# A Nanobody on the Face of a RelE/ParE Family Toxin

## The target and its site

The target is a type II toxin-antitoxin system toxin of the RelE/ParE family, from an unclassified Methanothrix. In such systems, a partner antitoxin normally holds the toxin in check. The binder is a nanobody, a single antibody domain that reads its target mainly through three loops, CDR1, CDR2 and CDR3. Both chains are numbered sequentially from their first residue.

Target sequence: MVLSRGASKALDKLETRTAKKTMGAMQEIQRDLLRQRPVVDILKIRGREEPPAYRLKLGGVRIEYLIFEDENTIYVERIFKRKGDSDYR

Starting nanobody: QVQLQESGGGLVQAGGSLRLSCAASGNISNIIAMGWYRQAPGKEREFVAGIFDDVPKYADSVKGRFTISRDNAKNTVYLQMNSLKPEDTAVYYCAAFDFSTAKRYWGQGTQVTVSS

Backbone model:
């Protein structure tokens, strides 16, 4: 598993408990790329096919990552908290 | 658009060494990974080595013999191939992954031939 610089910085700014939960969820994904995660919400990002990209929802935290399957590598591009930011128009 | 230029292939005897280079040019600011793949006659292309940001990854068949490195000032990735074996004979392709376009870009390939 490889974290982008931005993802690594974002992880460091999370509260310790939240950071541990986030890393635990990503380590589970790395160990079992094909198994459903009953305690986590994973959405495939449309238009991202080679490699496929996903978004994990973990409480208020969102993790966007790519799976480089042939290279046996997960690349975590972005970690962020979702605040009620939306298109209100 | 990303352009990749490979160099450094050739003929070498078993036990020898070669160093491959791949220079990237064009719109390269969103390249998050670069690496090497190879295709032997009658076989599927396989991953050899890659560098994701600054983290190297290797196929099991080349660990301990091949080293990938990056010169960020030159936007160039190198593959140092040591202790070469006849089974390393293949066309070696450089690839780069652009996060913004979600595309892989490929070089034209360079032949590596290892004679016994």
């Amino acid at each position: 598993m490889v974290l982008s610089r931005g993802a690594s910085k974002a992880l460091d700014k999370l509260e310790t408990r939240t950071a541990k939960k986030t890393m635990g969820a990503m380590q589970e994904i790395q160990r079992d790329l094909l198994r459903q995660r009953p305690v986590v919400d994973i959405l495939k990002i449309r238009g991202r096919e080679e490699p496929p990209a996903y978004r994990l929802k973990l409480g208020g935290v969102r993790i966007e990552y790519l799976i480089f399957e042939d290279e046996n590598t997960i690349y975590v591009e972005r970690i962020f908290k979702r605040k009620g930011d939306s298109d209100y128009r | 658009q990303v352009q990749l230029q490979e160099s450094g292939g050739g003929l070498v005897q078993a036990g020898g060494s070669l160093r491959l280079s791949c220079a990237a040019s064009g719109n390269i600011s969103n390249i998050i990974a670069m690496g090497w793949y190879r295709q032997a006659p009658g076989k599927e292309r396989e991953f050899v080595a890659g560098i994701f940001d600054d983290v190297p990854k290797y196929a099991d068949s080349v660990k301990g013999r091949f080293t990938i490195s990056r010169d960020n000032a030159k936007n160039t990735v190198y593959l140092q191939m040591n202790s070469l074996k006849p089974e390393d004979t293949a066309v070696y392709y450089c690839a780069a992954f652009d996060f913004s376009t979600a595309k892989r870009y490929w070089g034209q390939g360079t032949q590596v031939t290892v004679s016994s």

Everything below, structures and binding effects alike, comes from computation and would have to be confirmed at the bench.

The site on the target mixes greasy and charged surface. Strands supply Ala53, Leu66, Phe68, Thr73, Tyr75 and Glu77, a helix supplies Asp70 and Glu71, and loops add Val2, Leu3, Ser4 and the run from Arg48 to Pro51. In the starting model, the binder's Phe52 and Asp53 (CDR2) lay over the strands beside Ile32 (CDR1), while Phe97, Phe99 and Arg104 (CDR3) reached across Leu66, Phe68 and Glu71. The framework residues Tyr37 and Phe47 also touched Glu71. This design was the first baseline.

## CDR3 against Arg48 and Glu71

The first mutant carried two CDR3 swaps, asparagine in place of Phe99 and glutamate in place of Ala102. Here is the call for the pair: predicted binding was sharply down, and the baseline stayed. Phe99 had packed on the target's Leu66 and Glu77, with its backbone hydrogen-bonded to Arg48, which Ala102 also touched. The mutant could not be placed reliably, so its new contacts are unknown. Asparagine's polarity may have suited Leu66 poorly, but the two swaps cannot be separated.

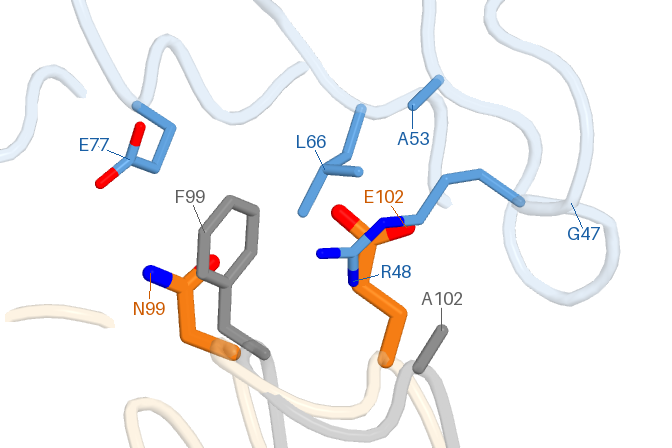
Asparagine in place of Phe99 and glutamate in place of Ala102, laid onto the earlier pose near the target's Arg48, Leu66 and Glu77, with old side chains gray, new ones orange and target residues blue. Each close-up shows one of several predicted models, with close polar atoms joined by dashes; only those that persist from model to model count as bonds in the text.

The next mutant had one swap, methionine in place of Arg104 in CDR3. Its predicted affinity class was badly compromised, and the baseline was retained. Arg104 had packed on the target's Phe68 and formed a salt bridge with Glu71. Methionine carries no charge and cannot make that bridge, which probably contributed to the loss, although the model offered no dependable pose to check.

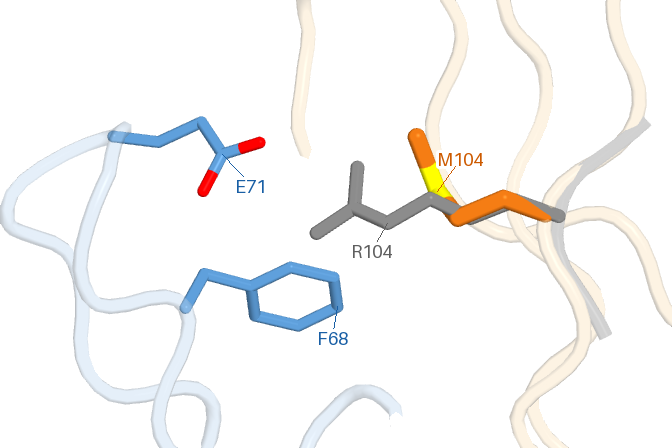
Methionine in place of Arg104, laid onto the earlier pose beside the target's Phe68 and Glu71.

## CDR2 over the strands and CDR3 at the rim

Two neighbors in CDR2 changed together in the following mutant, with tyrosine in place of Phe52 and glutamine in place of Asp53. In this model, the pair appeared to leave the binder much worse at binding the target, and the baseline did not change. Phe52 had packed on the target's Val2, Phe68, Glu71 and Thr73, while Asp53 packed on and hydrogen-bonded to Tyr75. No pose of the mutant could be trusted. Tyrosine's added hydroxyl may sit badly in a largely greasy pocket, though glutamine could equally be at fault.

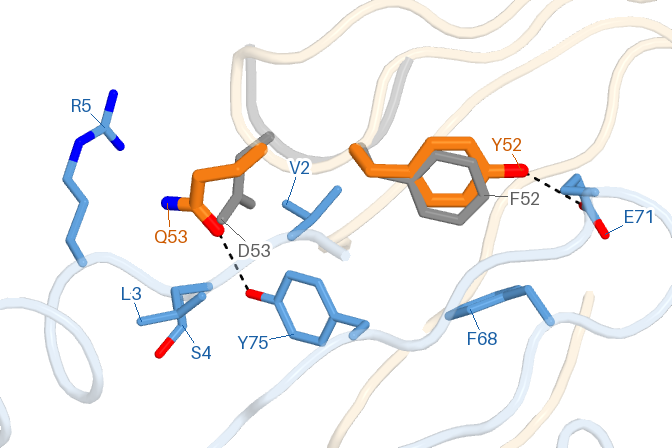
Tyrosine in place of Phe52 and glutamine in place of Asp53, near the target's Val2, Phe68, Glu71 and Tyr75.

Another CDR3 pair put tyrosine in place of Ser100 and serine in place of Arg104. The binder with both swaps was expected to bind the target far less avidly than the baseline, which was kept. Ser100 had only grazed the target's Arg48, whereas Arg104 held the salt bridge to Glu71 and packed on Phe68. Short, uncharged serine cannot replace that bridge, a likely factor, but the mutant's own arrangement was too uncertain to read.

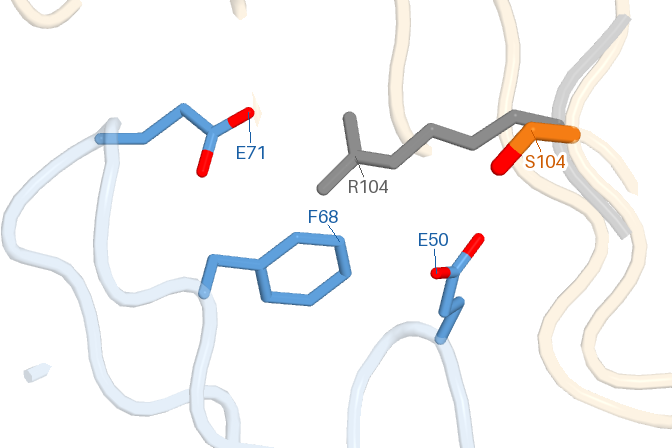
Serine in place of Arg104, laid onto the earlier pose near the target's Glu50, Phe68 and Glu71.

Ser100 was then changed alone, to aspartate. Predicted binding to the target under this swap was preserved, about level with the baseline, which was not replaced. The old serine and the new aspartate both made only marginal contact with the target's Arg48. Opposite charges might have been expected to attract here, but the side chain probably sits too far out at the rim to matter much.

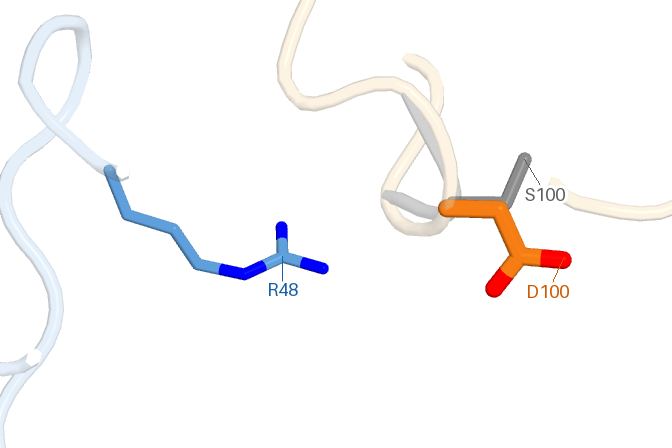
Aspartate in place of Ser100, near the target's Arg48.

The next mutant paired aspartate in place of Lys57, in CDR2, with glutamate in place of Thr101, in CDR3. Together the swaps appeared strongly detrimental to predicted binding, and the baseline stood. Lys57 had packed on the target's Thr73, and Thr101 had no lasting contact. The mutant's placement was unresolved. Both swaps add negative charge to a binder facing the acidic Asp70 and Glu71, so repulsion is a plausible cause.

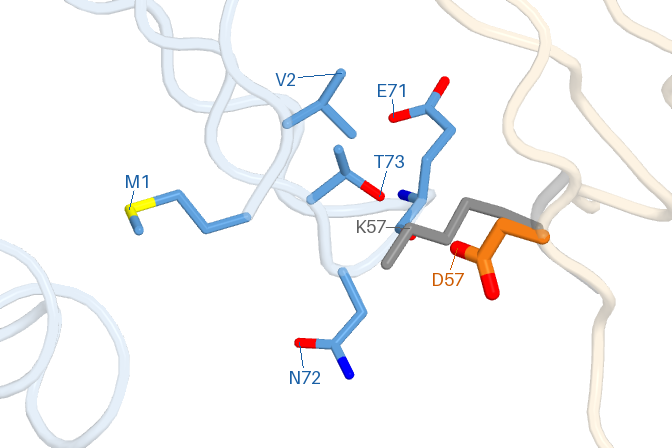
Aspartate in place of Lys57, laid onto the earlier pose near the target's Val2, Glu71 and Thr73.

Aspartate in place of Ser100 returned in a CDR3 pair, now with tyrosine in place of Arg104. Here is the call for the two swaps: predicted binding was down by a large margin, and the baseline remained. Since the aspartate alone had been neutral, suspicion falls on position 104, where tyrosine lacks the charge that had paired with the target's Glu71. The two might also interfere with each other, and the model gave no firm pose to settle it.

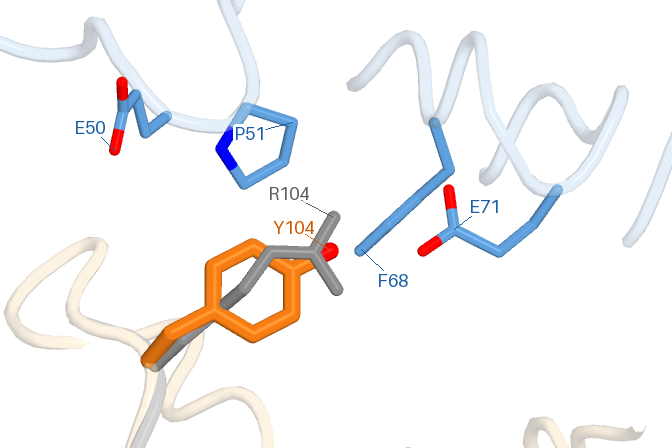
Tyrosine in place of Arg104, laid onto the earlier pose near the target's Glu50, Pro51, Phe68 and Glu71.

A further mutant joined methionine in place of Lys57, in CDR2, to tyrosine in place of Phe97, in CDR3. Its predicted affinity class was compromised, plainly but not drastically, and the baseline was kept. Methionine held the old contact with the target's Thr73 and added Val2. Tyrosine packed on Pro51, Leu66 and Phe68, just as Phe97 had. The contacts therefore do not explain the drop.

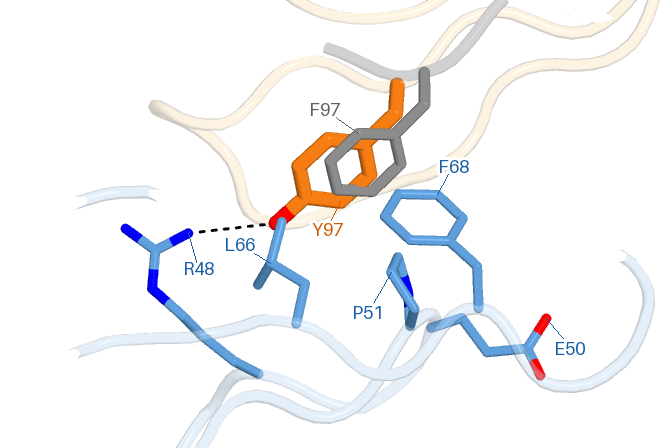
Tyrosine in place of Phe97, near the target's Pro51, Leu66 and Phe68.

Next came tryptophan in place of Asp53, in CDR2, with aspartate in place of Thr101, in CDR3. In this model, the pair appeared to leave the binder worse at binding the target, so the baseline held. Tryptophan kept the hydrogen bond to the target's Tyr75 but lost the packing on it, perhaps because so bulky a side chain fitted poorly. Position 101 still had no steady contact. In the framework, Phe47 gained packing on Asp70 while Tyr37 lost its packing on Glu71.

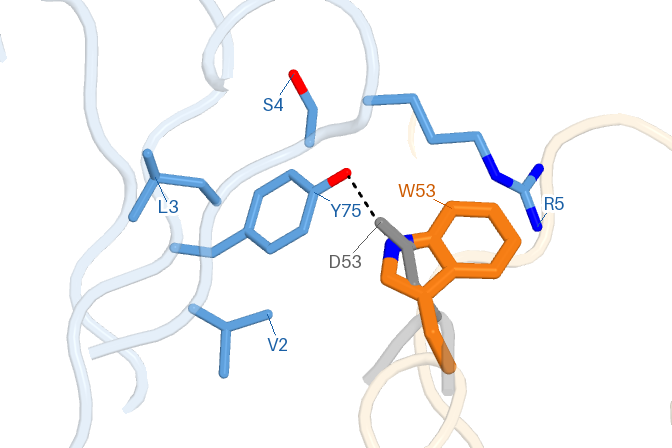
Tryptophan in place of Asp53, near the target's Val2, Leu3, Ser4 and Tyr75.

## CDR2 and CDR1 over Phe68

The following mutant combined isoleucine in place of Phe52, in CDR2, with leucine in place of Phe99, in CDR3. The binder with both swaps was expected to bind the target more avidly than the baseline, and it became the new one. Isoleucine kept every contact of Phe52 and added the target's Tyr75, a fit its compact, greasy side chain may favor. Leucine kept only Glu77, giving up Leu66 and the backbone hydrogen bond to Arg48. Elsewhere, Ala33 gained packing on Phe68, Tyr37 shifted its packing and hydrogen bond from Glu71 to Asp70, and Asp53 lost its hydrogen bond to Tyr75. Neither swap can claim the gain alone.

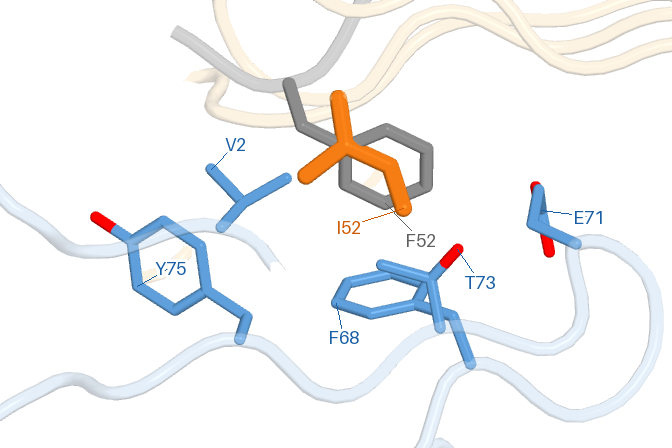
Isoleucine in place of Phe52, near the target's Val2, Phe68, Glu71, Thr73 and Tyr75.

A single CDR1 swap followed, tyrosine in place of Ala33. Predicted binding to the target under this swap was improved, and the mutant became the baseline. Ala33 had packed only on the target's Phe68. Tyrosine packed on both Phe68 and Glu71 and hydrogen-bonded to Glu71. An aromatic ring with a polar hydroxyl plausibly suits this junction of greasy and acidic surface. Nearby, Lys57 packed on Thr73, Phe97 exchanged Phe68 for Glu50, and Asp53 lost its packing on Val2.

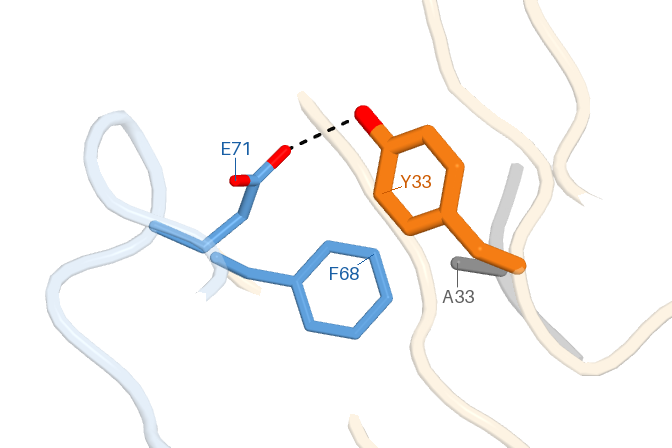
Tyrosine in place of Ala33, near the target's Phe68 and Glu71.

## CDR3 along the loop from Arg48 to Pro51

In the next mutant, proline stood in place of Phe97 and valine in place of Ala102. The pair appeared severely detrimental to predicted binding, and the baseline was not displaced. Phe97 had packed on the target's Glu50, Pro51 and Leu66; proline, smaller and without an aromatic ring, kept only Pro51, a probable weakness. Valine touched Glu49 where Ala102 had touched Arg48. Leu99 gained a backbone hydrogen bond to Arg48 but lost Glu77, and Arg104 gained a salt bridge with Glu50. These gains evidently did not compensate.

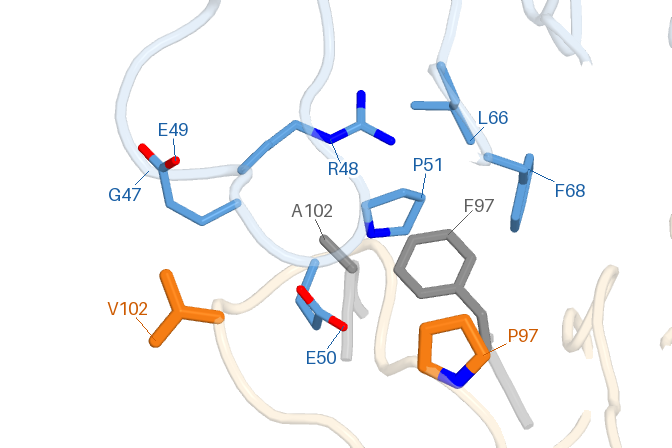
Proline in place of Phe97 and valine in place of Ala102, near the target's Arg48, Glu49, Pro51 and Leu66.

Another mutant placed asparagine in place of Asp53, in CDR2, and glutamate in place of Arg104, in CDR3. Here is the call for the pair: predicted binding was steeply down, and the baseline was unchanged. Asp53 by now made only fleeting contact with the target's Val2, Leu3, Ser4 and Tyr75, while Arg104 packed on Glu50. Glutamate would set like charge against like there, a probable source of trouble, but the mutant had no well-defined pose.

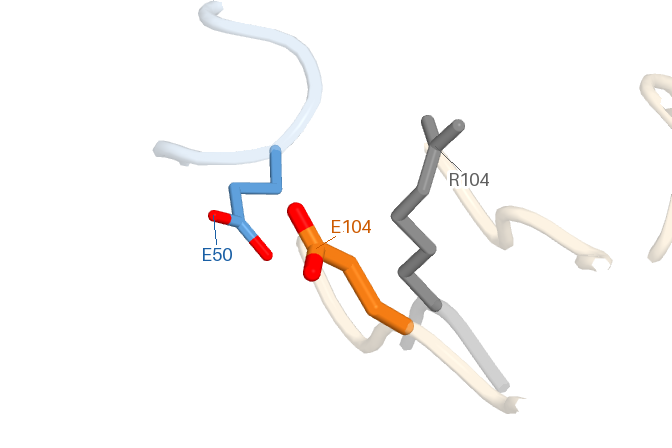
Glutamate in place of Arg104, laid onto the earlier pose near the target's Glu50.

Three swaps came together next: tyrosine in place of Ile32 and phenylalanine in place of Tyr33, both in CDR1, and tyrosine in place of Ile52 in CDR2. The predicted affinity class was heavily compromised, and the baseline stayed. Ile32 had packed on the target's Phe68 and Tyr75, Tyr33 had packed on Phe68 and bonded to Glu71, and Ile52 had covered five residues from Val2 to Tyr75. Phenylalanine has no hydroxyl to renew the bond to Glu71, one possible cause among three. The mutant's pose was too doubtful to say more.

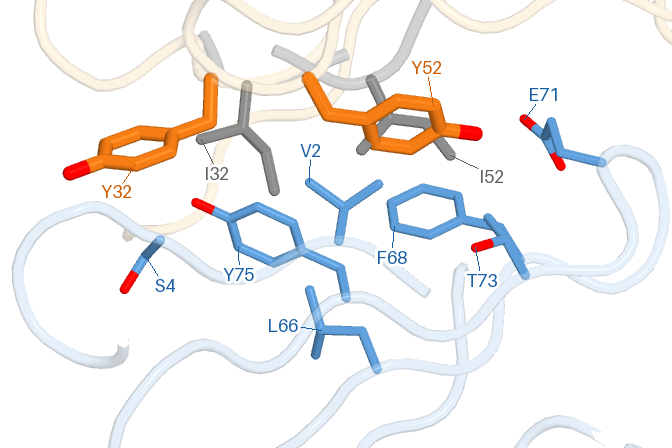
Tyrosine in place of Ile32 and of Ile52, near the target's Val2, Phe68, Glu71, Thr73 and Tyr75.

Another triple mutant had leucine in place of Asp53, in CDR2, with valine in place of Leu99 and tryptophan in place of Ala102, both in CDR3. In this model, the set appeared to leave the binder better at binding the target, and it became the baseline. Leucine packed on the target's Val2 and Tyr75, where Asp53 had made only passing contact. Valine kept Leu99's packing on Glu77. Tryptophan extended Ala102's contact with Arg48 to Pro51, Ala53 and Leu66, and its side chain hydrogen-bonded to the backbone of Pro51. Phe97 regained Phe68 and lost Glu50. The large aromatic surface of tryptophan may have helped most, but the three swaps were not tested apart.

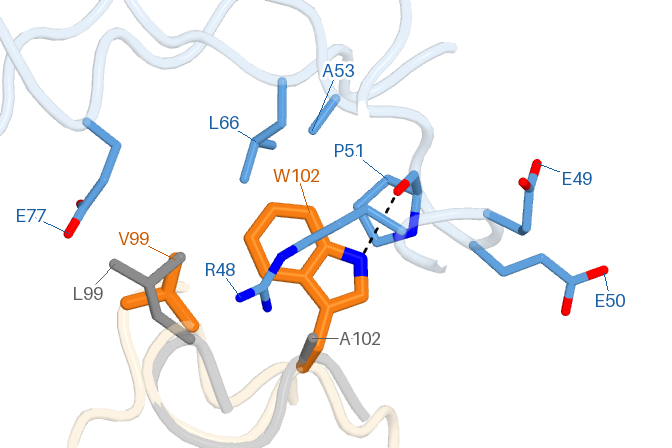
Tryptophan in place of Ala102 and valine in place of Leu99, near the target's Arg48, Pro51, Ala53, Leu66 and Glu77.

## CDR1, CDR2 and Phe97 around the greasy center

The next mutant had histidine in place of Tyr33, in CDR1, and tryptophan in place of Phe97, in CDR3. The binder with these swaps was expected to bind the target far less avidly than the baseline, which was retained. Histidine kept the packing on Phe68 and the hydrogen bond to Glu71 but lost the packing on Glu71. Tryptophan kept Pro51 and Phe68 but lost Leu66. Val99 also lost Glu77, and Trp102 its bond to the backbone of Pro51. The larger side chain at 97 may have disturbed its CDR3 neighbors.

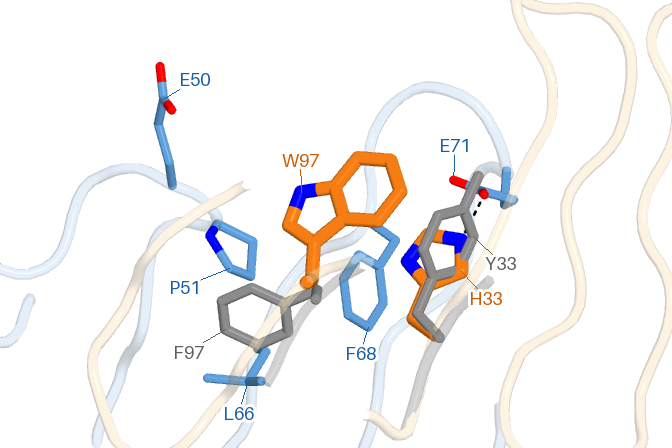
Tryptophan in place of Phe97 and histidine in place of Tyr33, near the target's Pro51, Leu66, Phe68 and Glu71.

Another pair set valine in place of Gly50, in CDR2, and histidine in place of Phe97, in CDR3. Predicted binding to the target under both swaps was greatly impaired, and the baseline was kept. Valine packed on the target's Glu71, which Gly50 had scarcely met. Histidine, smaller and more polar than phenylalanine, kept Phe68 but lost Pro51 and Leu66, a likely cost. Ile32 lost Phe68, Ile52 lost Glu71, and Tyr37 exchanged its packing on Asp70 for a hydrogen bond to Glu71.

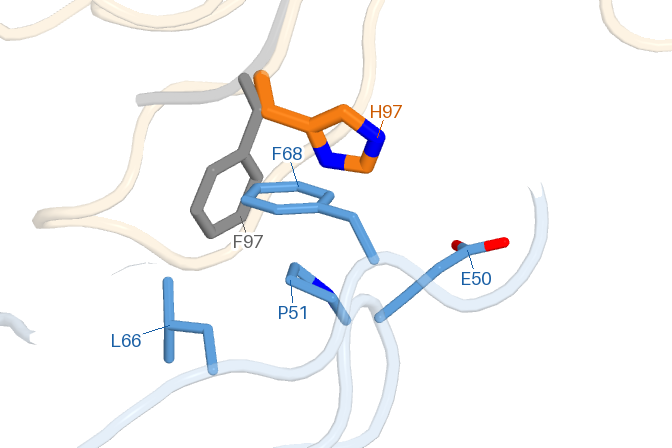
Histidine in place of Phe97, near the target's Pro51, Leu66 and Phe68.

## The finished interface

The best design overall was the triple mutant with Leu53, Val99 and Trp102, which also carried Tyr33 and Ile52 from earlier steps. It was predicted to bind far better than the starting nanobody, with moderate confidence in its interface.

Best design: QVQLQESGGGLVQAGGSLRLSCAASGNISNIIYMGWYRQAPGKEREFVAGIILDVPKYADSVKGRFTISRDNAKNTVYLQMNSLKPEDTAVYYCAAFDVSTWKRYWGQGTQVTVSS

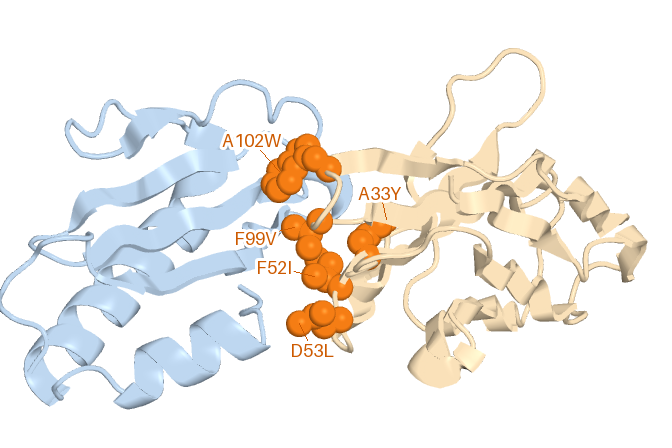
The whole complex, with the target pale blue, the binder pale orange and the side chains that differ from the start shown as orange spheres.

## What this target wants from a binder

The predictions favor a greasy center with polar contacts at its edge. At position 52, compact isoleucine covers the target's Val2, Phe68, Thr73 and Tyr75; tyrosine there appeared only in failing combinations. At 33, tyrosine is the best supported choice, since it gained alone by meeting both Phe68 and Glu71. At 97, phenylalanine looks worth keeping: tyrosine, proline, tryptophan and histidine all came with losses, though always beside another swap.

Leucine at 53, a small greasy residue at 99 and tryptophan at 102 belong to predicted gains, but their separate shares are unknown. Tryptophan's reach over Arg48, Pro51, Ala53 and Leu66 makes it the most persuasive of the three. Lys57 also seems best left alone, although both of its replacements were tested in pairs.

Arg104 should stay. Methionine alone was predicted to be very damaging, and serine, tyrosine and glutamate appeared only in similarly poor mutants. Its early salt bridge with Glu71 offers a reason, but the finished model shows no steady contact for it, so its role there is unclear. Position 100 is more forgiving, at least of aspartate.

What the predictions advise against is polar side chains at the greasy center, added negative charge facing Asp70, Glu71 or Glu50, and trading Phe97 for a different shape.